Shaping a minibinder against a LysR family substrate-binding protein

The starting design is a 65-residue minibinder of three helices, with no settled position on its target in the predicted complex. That target is a LysR family transcriptional regulator substrate-binding protein from Lactobacillus intestinalis, or possibly one domain of it.

Target: MPLYNEEIIGITRKDHPLTQYPQVSLTDLLPYHLITYFSQTSIGKKITSTFLNYNSNLSIAGEGNDELSLATQVLANDVVGIVVNNHFLDSFDIAKIKINLPKNTRTVFLAYNPKVKMSQSIQLLINLMNKNKA

Starting binder: SEARYLINLLAAARRHVREAKARGTASPEWLREAKKAVEAIYREFQIDDPEYKERYRRVMDVLNQ

Predicted structure:
């Protein structure tokens, strides 16, 4: 069970063709180059393996440390970013693309907010939820 | 925003508590500690946002049951 409901979403420039749809499937992503977190990271490994297990023809590469790096690359290039939705993305002039993922392929990702210090009370709650997982 | 992050965190905590109770893994000690943590978050982050206040109320409801 996920610790909190952080969605995996696409991010694009606002003029990207995918913005015409209220939501997209993984098959809809086949024509595009996808970038995500570096494959050395836990989150990058999970996203990349999930997408390639669905369809090995998807073009996905780990290109960034965090949402900031990926968003700047999306603004500069014709790529689709695959990221965890969070409030830092709201400061960028990008479009968020809802991706239809099977519920059993979602994973709990710790929402890392470098602009907001994680307090001891927040850390305690997250630790307690992690201790009580299936 | 800080409010949005906390709203999402509290919503996730509520779902987790409900599922732990359904699984039978929500011991009284675990519930007590989770309640303390949620209360501490609310004291630390006193955000004047109706959705944040509602999410706090909802998670406390399941922790107090």
């Amino acid at each position: 069970m996920p610790l909190y409901n952080e969605e995996i979403i696409g991010i694009t420039r606002k003029d990207h063709p995918l913005t015409q749809y209220p939501q997209v499937s993984l098959t809809d992503l086949l024509p595009y180059h996808l970038i995500t977190y570096f494959s050395q990271t836990s989150i990058g490994k999970k996203i990349t393996s999930t997408f390639l297990n669905y369809n090995s023809n998807l073009s996905i590469a780990g290109e960034g440390n965090d949402e900031l790096s990926l968003a700047t690359q999306v603004l500069a290039n014709d790529v689709v970013g695959i990221v965890v939705n969070n409030h830092f993305l709201d400061s960028f002039d990008i479009a968020k693309i809802k991706i239809n993922l099977p519920k059993n392929t979602r994973t709990v990702f710790l929402a890392y907010n470098p602009k907001v210090k994680m307090s001891q009370s927040i850390q305690l709650l997250i630790n307690l939820m992690n201790k009580n997982k299936a | 925003s800080e409010a949005r992050y906390l709203i999402n965190l509290l919503a996730a905590a509520r779902r987790h508590v409900r599922e732990a109770k359904a699984r039978g893994t929500a011991s009284p000690e675990w519930l007590r500690e989770a309640k303390k943590a949620v209360e501490a978050i609310y004291r630390e982050f006193q955000i004047d946002d109706p959705e944040y206040k509602e999410r706090y109320r909802r998670v406390m409801d399941v922790l107090n049951q």

Nothing here is measured in a laboratory: structures and effects alike are computed. Each variant carries substitutions in the binder and is compared with the parent, the best design up to that point.

The first variant combines L9W, A40H and I41N, and is predicted to bind more weakly. It puts a bulky ring on helix 1 and polar groups on helix 2, but with neither design reliably placed, no contact explains the loss.

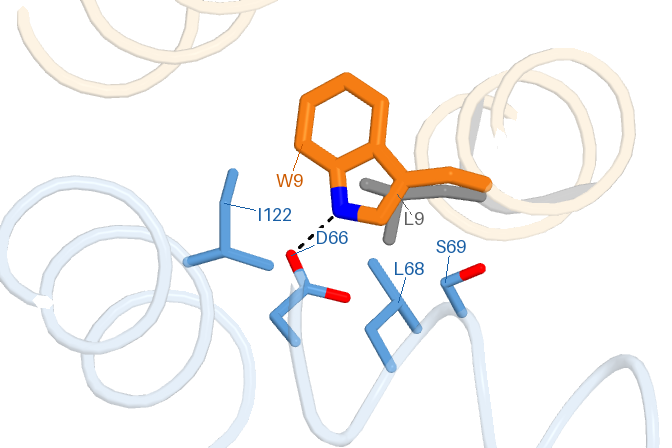
L9W near target D66, L68, S69 and I122, with the old side chain gray, the new one orange and target residues blue. In every panel, a dashed line is a polar contact in that particular model; the text counts only contacts that most of the models share.

H16N, which trades a ring for a small amide on helix 1, is predicted to be harmless. The binder remains unplaced, and the parent stays.

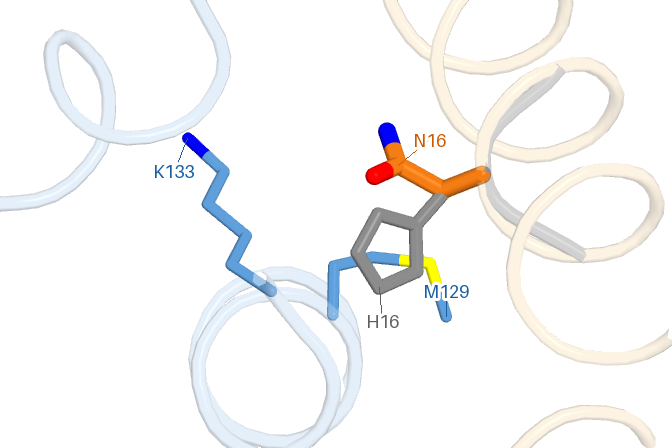
H16N beside target M129 and K133.

L6S leaves predicted affinity about the same. Exchanging a hydrophobic side chain on helix 1 for a hydroxyl brings no definite binding mode.

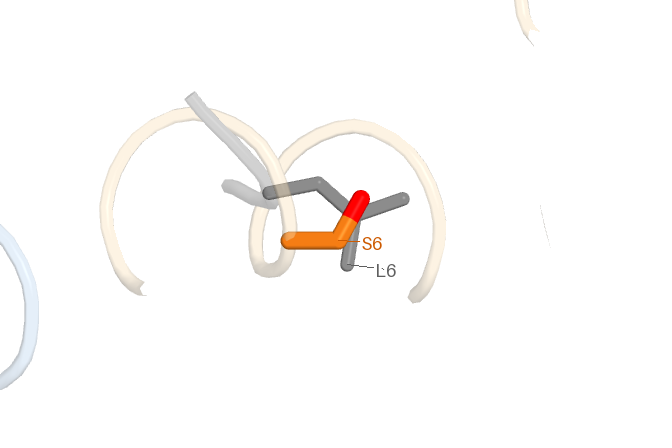
L6S, with no target residue near enough to draw.

S1H, at the amino terminus, has a neutral predicted effect, and the placement is still uncertain.

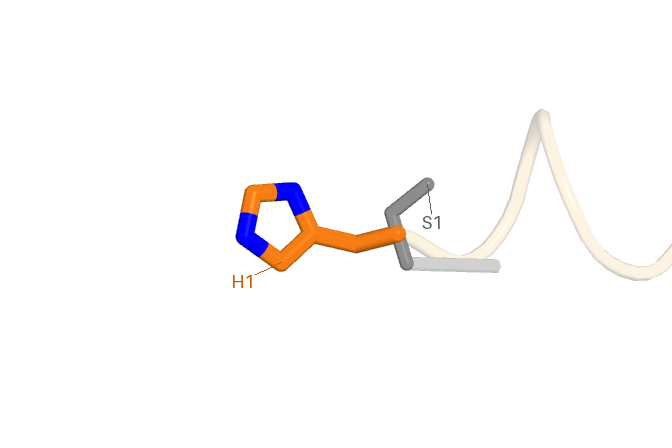
S1H, with no target residue in range.

L9M is predicted to make little difference. Methionine keeps this helix 1 position hydrophobic and adds flexibility, without settling the binder.

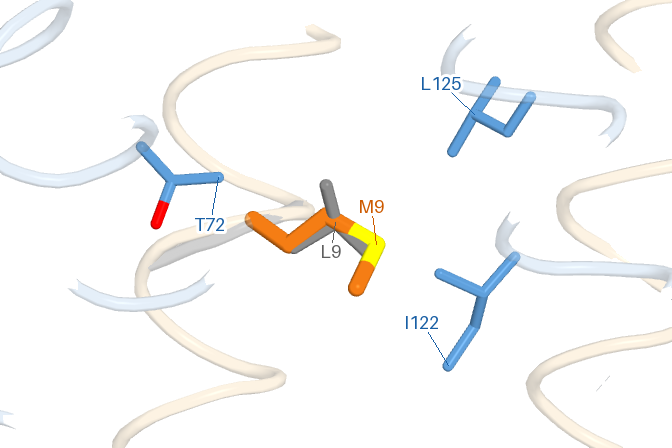
L9M with target T72, I122 and L125.

Together, E19Q, R23F, A26Y and E33D are predicted to be harmless. Two new aromatic rings, on helix 1 and the following loop, fail to anchor the design.

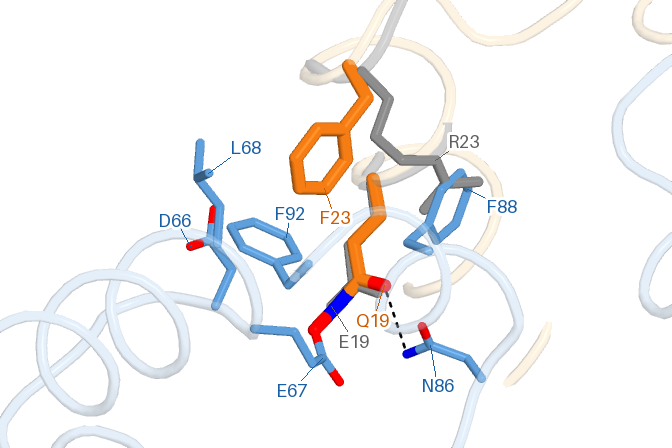
R23F and E19Q with target D66, E67, L68, N86, F88 and F92.

With R43K, predicted affinity is essentially unchanged. Helix 2 keeps its positive charge here, and no clear interface forms.

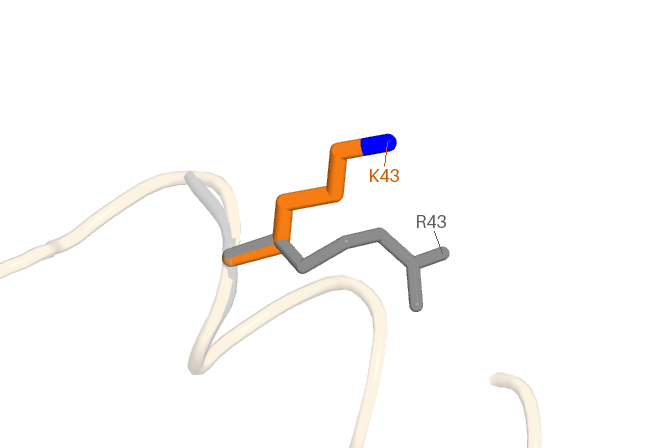
R43K, with no target residue close by.

H16R, E19D, V38I and F45Y have a neutral predicted effect as a group. This variant also lacks a dependable placement, so it says little about how these side chains would behave in an interface.

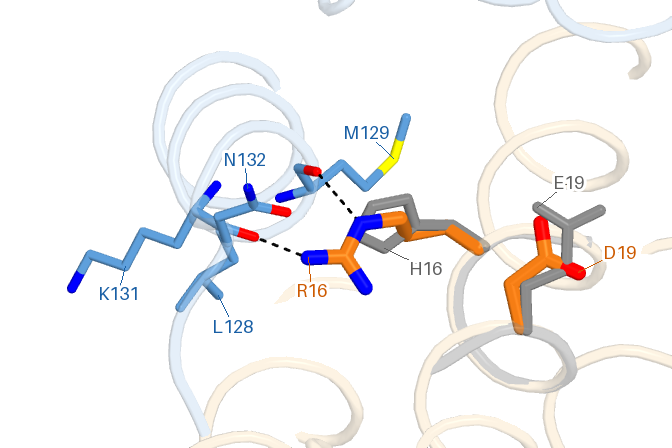
H16R and E19D near target L128, M129, K131 and N132.

Y5R with E44I is predicted to be harmful. Helix 1 gains a positive charge and helix 2 loses a negative one, but there are no trustworthy contacts to interpret. The starting design is still the parent.

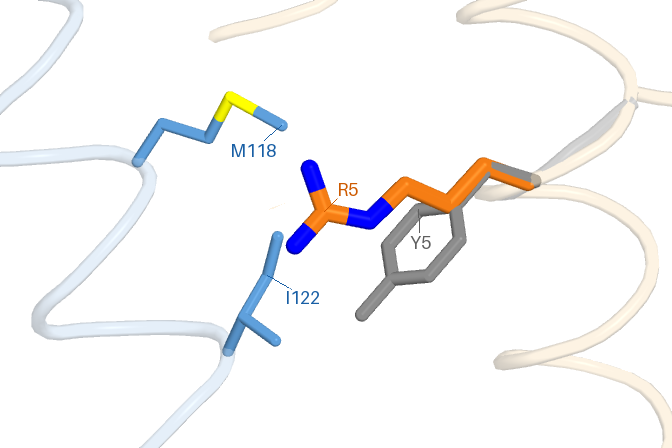
Y5R beside target M118 and I122.

The variant carrying R4E and A34M is predicted to bind far more tightly and becomes the parent. The binder now has a defined seat. On helix 2, M34 lies against target L125, L128 and M129, a hydrophobic patch on a helix near the target's carboxyl end. On helix 1, E4 makes no lasting contact. Methionine plausibly reaches a surface that alanine is too short to cover, although the charge reversal may also contribute.

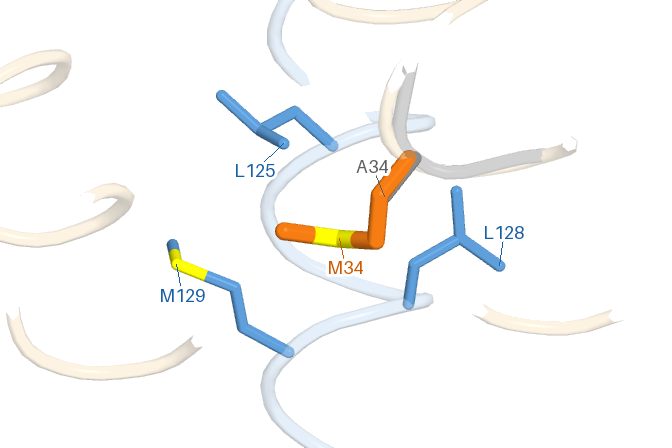
A34M with target L125, L128 and M129.

Adding E2M, L10F, H16N and V62A has a positive predicted effect, and all four are carried forward. Binder H16 touches target M129 and K133 and hydrogen bonds to the backbone of M129 and N132; its replacement keeps just the M129 packing and the N132 bond. Position 2 loses its contact with target V116, while positions 10 and 62 have no steady partner before or after. The binder shifts, bringing its Y5 against target T72. These contacts do not clearly account for the gain.

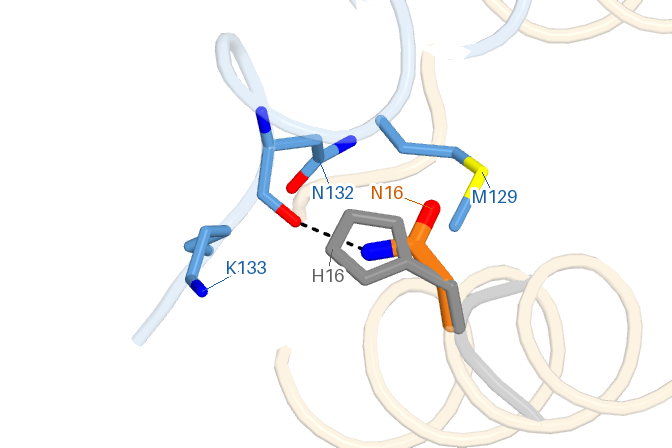
H16N with target M129, N132 and K133.

With S1Q, A13F, A40Q and I41L, predicted affinity is far lower, and the set is dropped. The binder loses its defined seat altogether. In the parent, S1 and A40 only graze the target, whereas A13 on helix 1 rests on target L125, and I41 on helix 2 fits against target S121, I122 and L125. A large ring at 13 may crowd this hydrophobic center, or different branching at 41 may spoil the fit, but neither is tested alone.

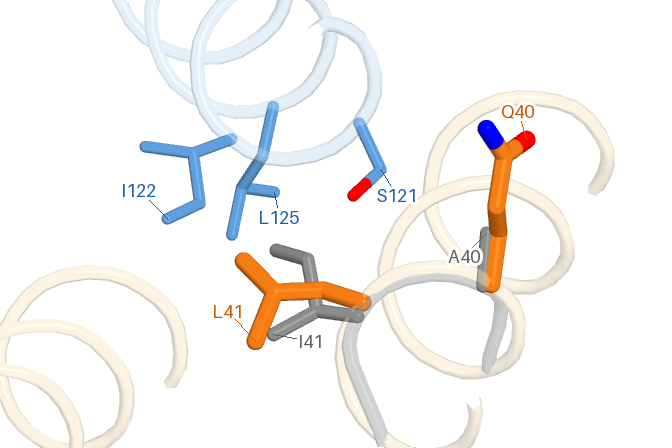
I41L and A40Q near target S121, I122 and L125.

N8D, E19D and V38I are jointly predicted to be helpful, giving a new parent. On helix 1, position 8 exchanges a contact with target T72 for a hydrogen bond to target S42. Where E19 has no steady partner, the shorter D19 meets target N86 and H87, hydrogen bonding to both the backbone and side chain of H87. Position 38 stays on target L125. The binder moves again, so that its Y5 leaves target L68, S69 and T72 for V116, and its M2 reaches target V116 and K117.

The aspartates may hold helix 1 in place through polar contacts at widely spaced points. E19D and V38I also belong to an earlier neutral variant, so any benefit from them seems to depend on the surrounding sequence.

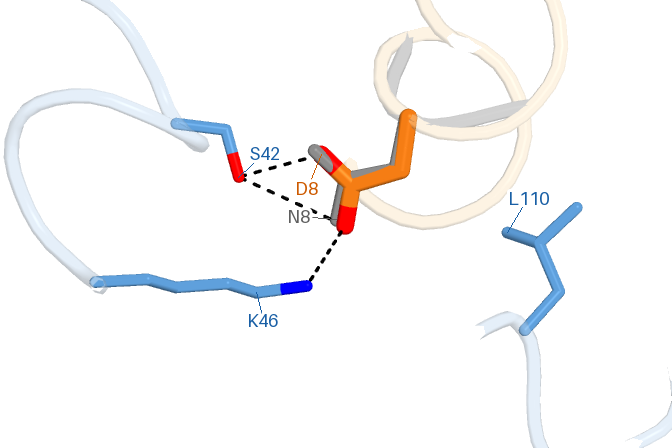
N8D with target S42, K46 and L110.

Y5F alone gives higher predicted affinity and is kept. Tyrosine at this helix 1 position touches target V116 and M118. Phenylalanine retains both and adds target L3, L110 and I122. The two side chains differ only by a hydroxyl, which is costly to bury without a hydrogen bond partner, so its removal probably lets the ring settle further into this nonpolar pocket.

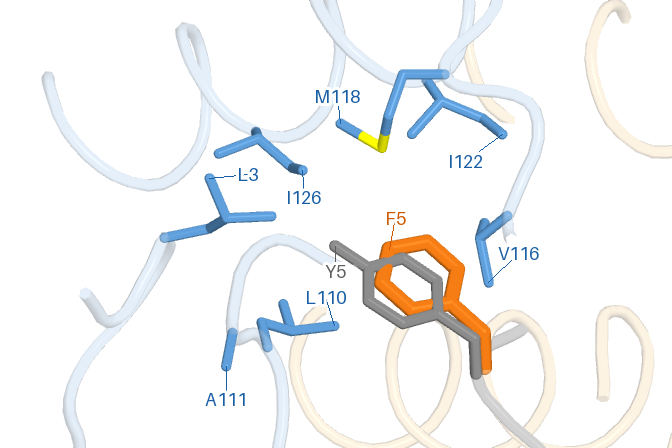
Y5F among target L3, L110, A111, V116, M118, I122 and I126.

A40S is predicted to be harmless and is not retained. Either side chain merely brushes target S121, which suggests that this spot on helix 2 is peripheral enough to tolerate a small polar group.

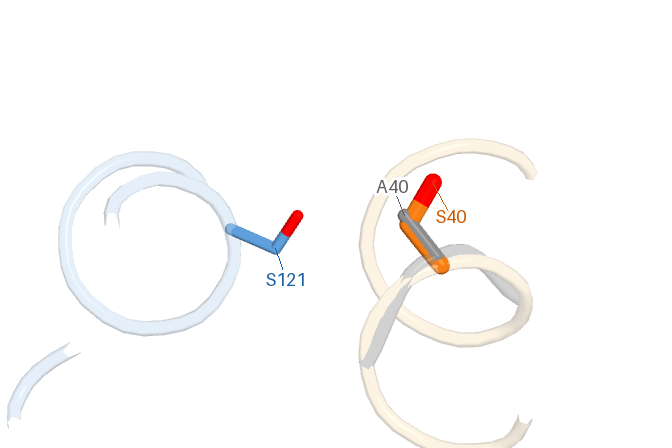
A40S beside target S121.

The predicted effect of A12Y, D19Q, T25N and I38D is strongly negative, and the parent stands. Binder A12 rests on target Y4, but the much larger tyrosine lies on target M129 instead. Q19 loses the contacts with target N86 and H87, while N25 in the loop still bonds to target N132. D38 places a carboxylate against target L125, probably a poor match. As the binder shifts, its E44 gains a hydrogen bond to target S121, but its M2, F5 and D8 part from target V116, L3 and S42, respectively. Several of these changes could share the blame.

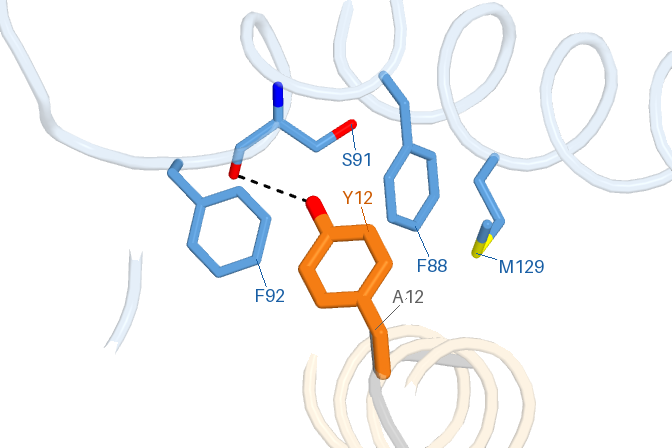
A12Y with target F88, S91, F92 and M129.

The R14G variant is predicted to bind more tightly and replaces the parent. R14 on helix 1 forms a salt bridge with target D66, whereas glycine makes no steady contact. Elsewhere, binder F10 now reaches target L125, and E51 on helix 3 meets target T41 and hydrogen bonds to the backbone of target S42, while binder R23 leaves target K133. Losing a salt bridge and putting glycine in a helix are both usually costly. Here, removing the long side chain may allow a closer fit nearby that outweighs those costs.

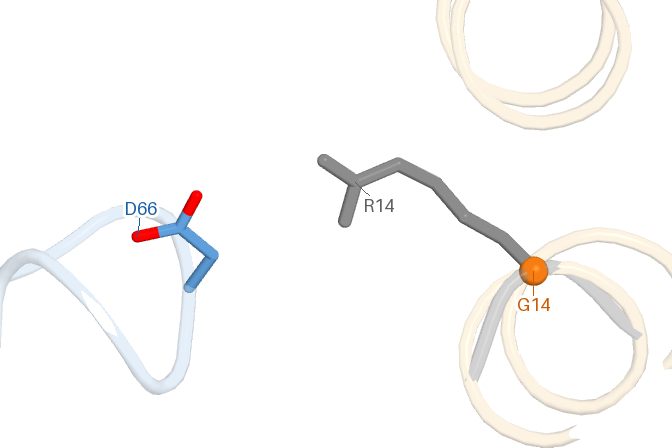
R14G beside target D66.

R15K, A37L and I38M are predicted to be very harmful together and are discarded. On helix 1, R15 forms a salt bridge with target E6, lies along target E67 and V84, and bonds through its backbone to target N86. Lysine holds none of these contacts despite having the same charge. On helix 2, L37 still touches target L124 and L125, and M38 still touches L125. The binder shifts, with its W30 gaining a contact with target L128, its M2 leaving target V116 and K117, and its F5 leaving target L3. Either the loss of arginine or added bulk on helix 2 could displace it.

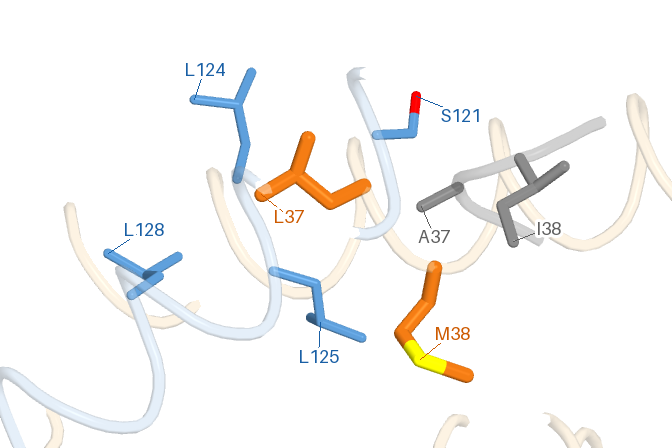
A37L and I38M with target S121, L124, L125 and L128.

The variant with R15Q, A37V and E51R is predicted to bind far more weakly, so the parent is kept. Q15 loses the arginine's contacts, and R51 loses the glutamate's hold on target T41 and S42. V37 adds target S121 and L128 to its neighbors, yet the binder moves, pulling its M2 from target V116 and K117 and its F5 from target M118. This variant and the previous one both replace R15 and enlarge A37, so both changes are suspect and their effects cannot be separated.

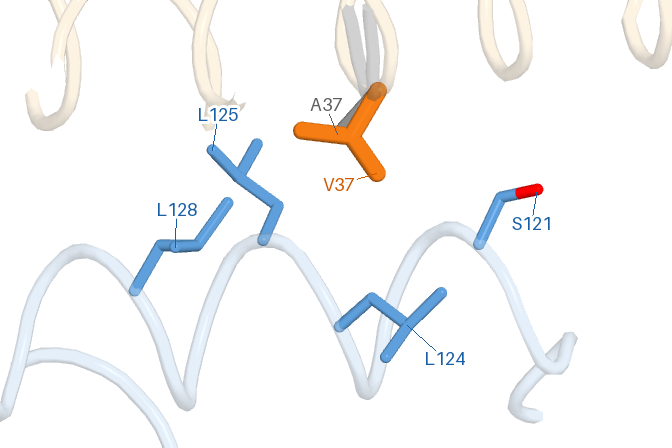
A37V with target S121, L124, L125 and L128.

The best design is therefore the R14G variant, which is predicted to bind far more tightly than the start and has a confidently modelled interface. It carries E2M, R4E, Y5F, N8D, L10F, R14G, H16N, E19D, A34M, V38I and V62A.

Final binder: SMAEFLIDLFAAAGRNVRDAKARGTASPEWLREMKKAIEAIYREFQIDDPEYKERYRRVMDALNQ

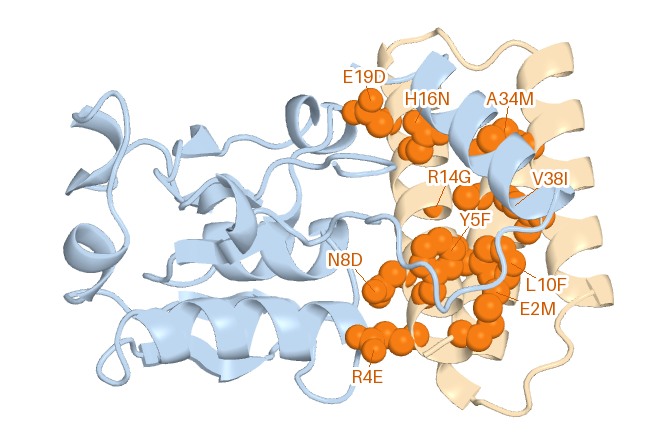
The whole final complex, with the target pale blue, the binder pale orange and side chains that differ from the start as orange spheres.

Against this target, the predictions favor a hydrophobic face, built from helices 1 and 2, over the target helix bearing I122, L125, L128 and M129. Binder L9, F10, M34, I38 and I41 supply much of it, with small alanines at 13 and 37. Beside it, phenylalanine is favored over tyrosine at binder position 5, in the pocket lined by target L3, L110, V116, M118 and I122.

Around this center, the favored design uses matched polar groups, although their separate contributions are not established. Acidic binder residues at 4 and 8 pair with target K46, arginine at 15 with target E6, asparagine at 16 with target Y4 and N132, aspartate at 19 with target H87, and glutamate at 51 with the backbone of target S42. Binder position 14 does better as glycine than as arginine, and position 40 accepts alanine or serine. On the evidence of combined substitutions only, the predictions argue against enlarging binder positions 12, 13 and 37, placing a charge at 38, or replacing its R15, D19, I41 or E51.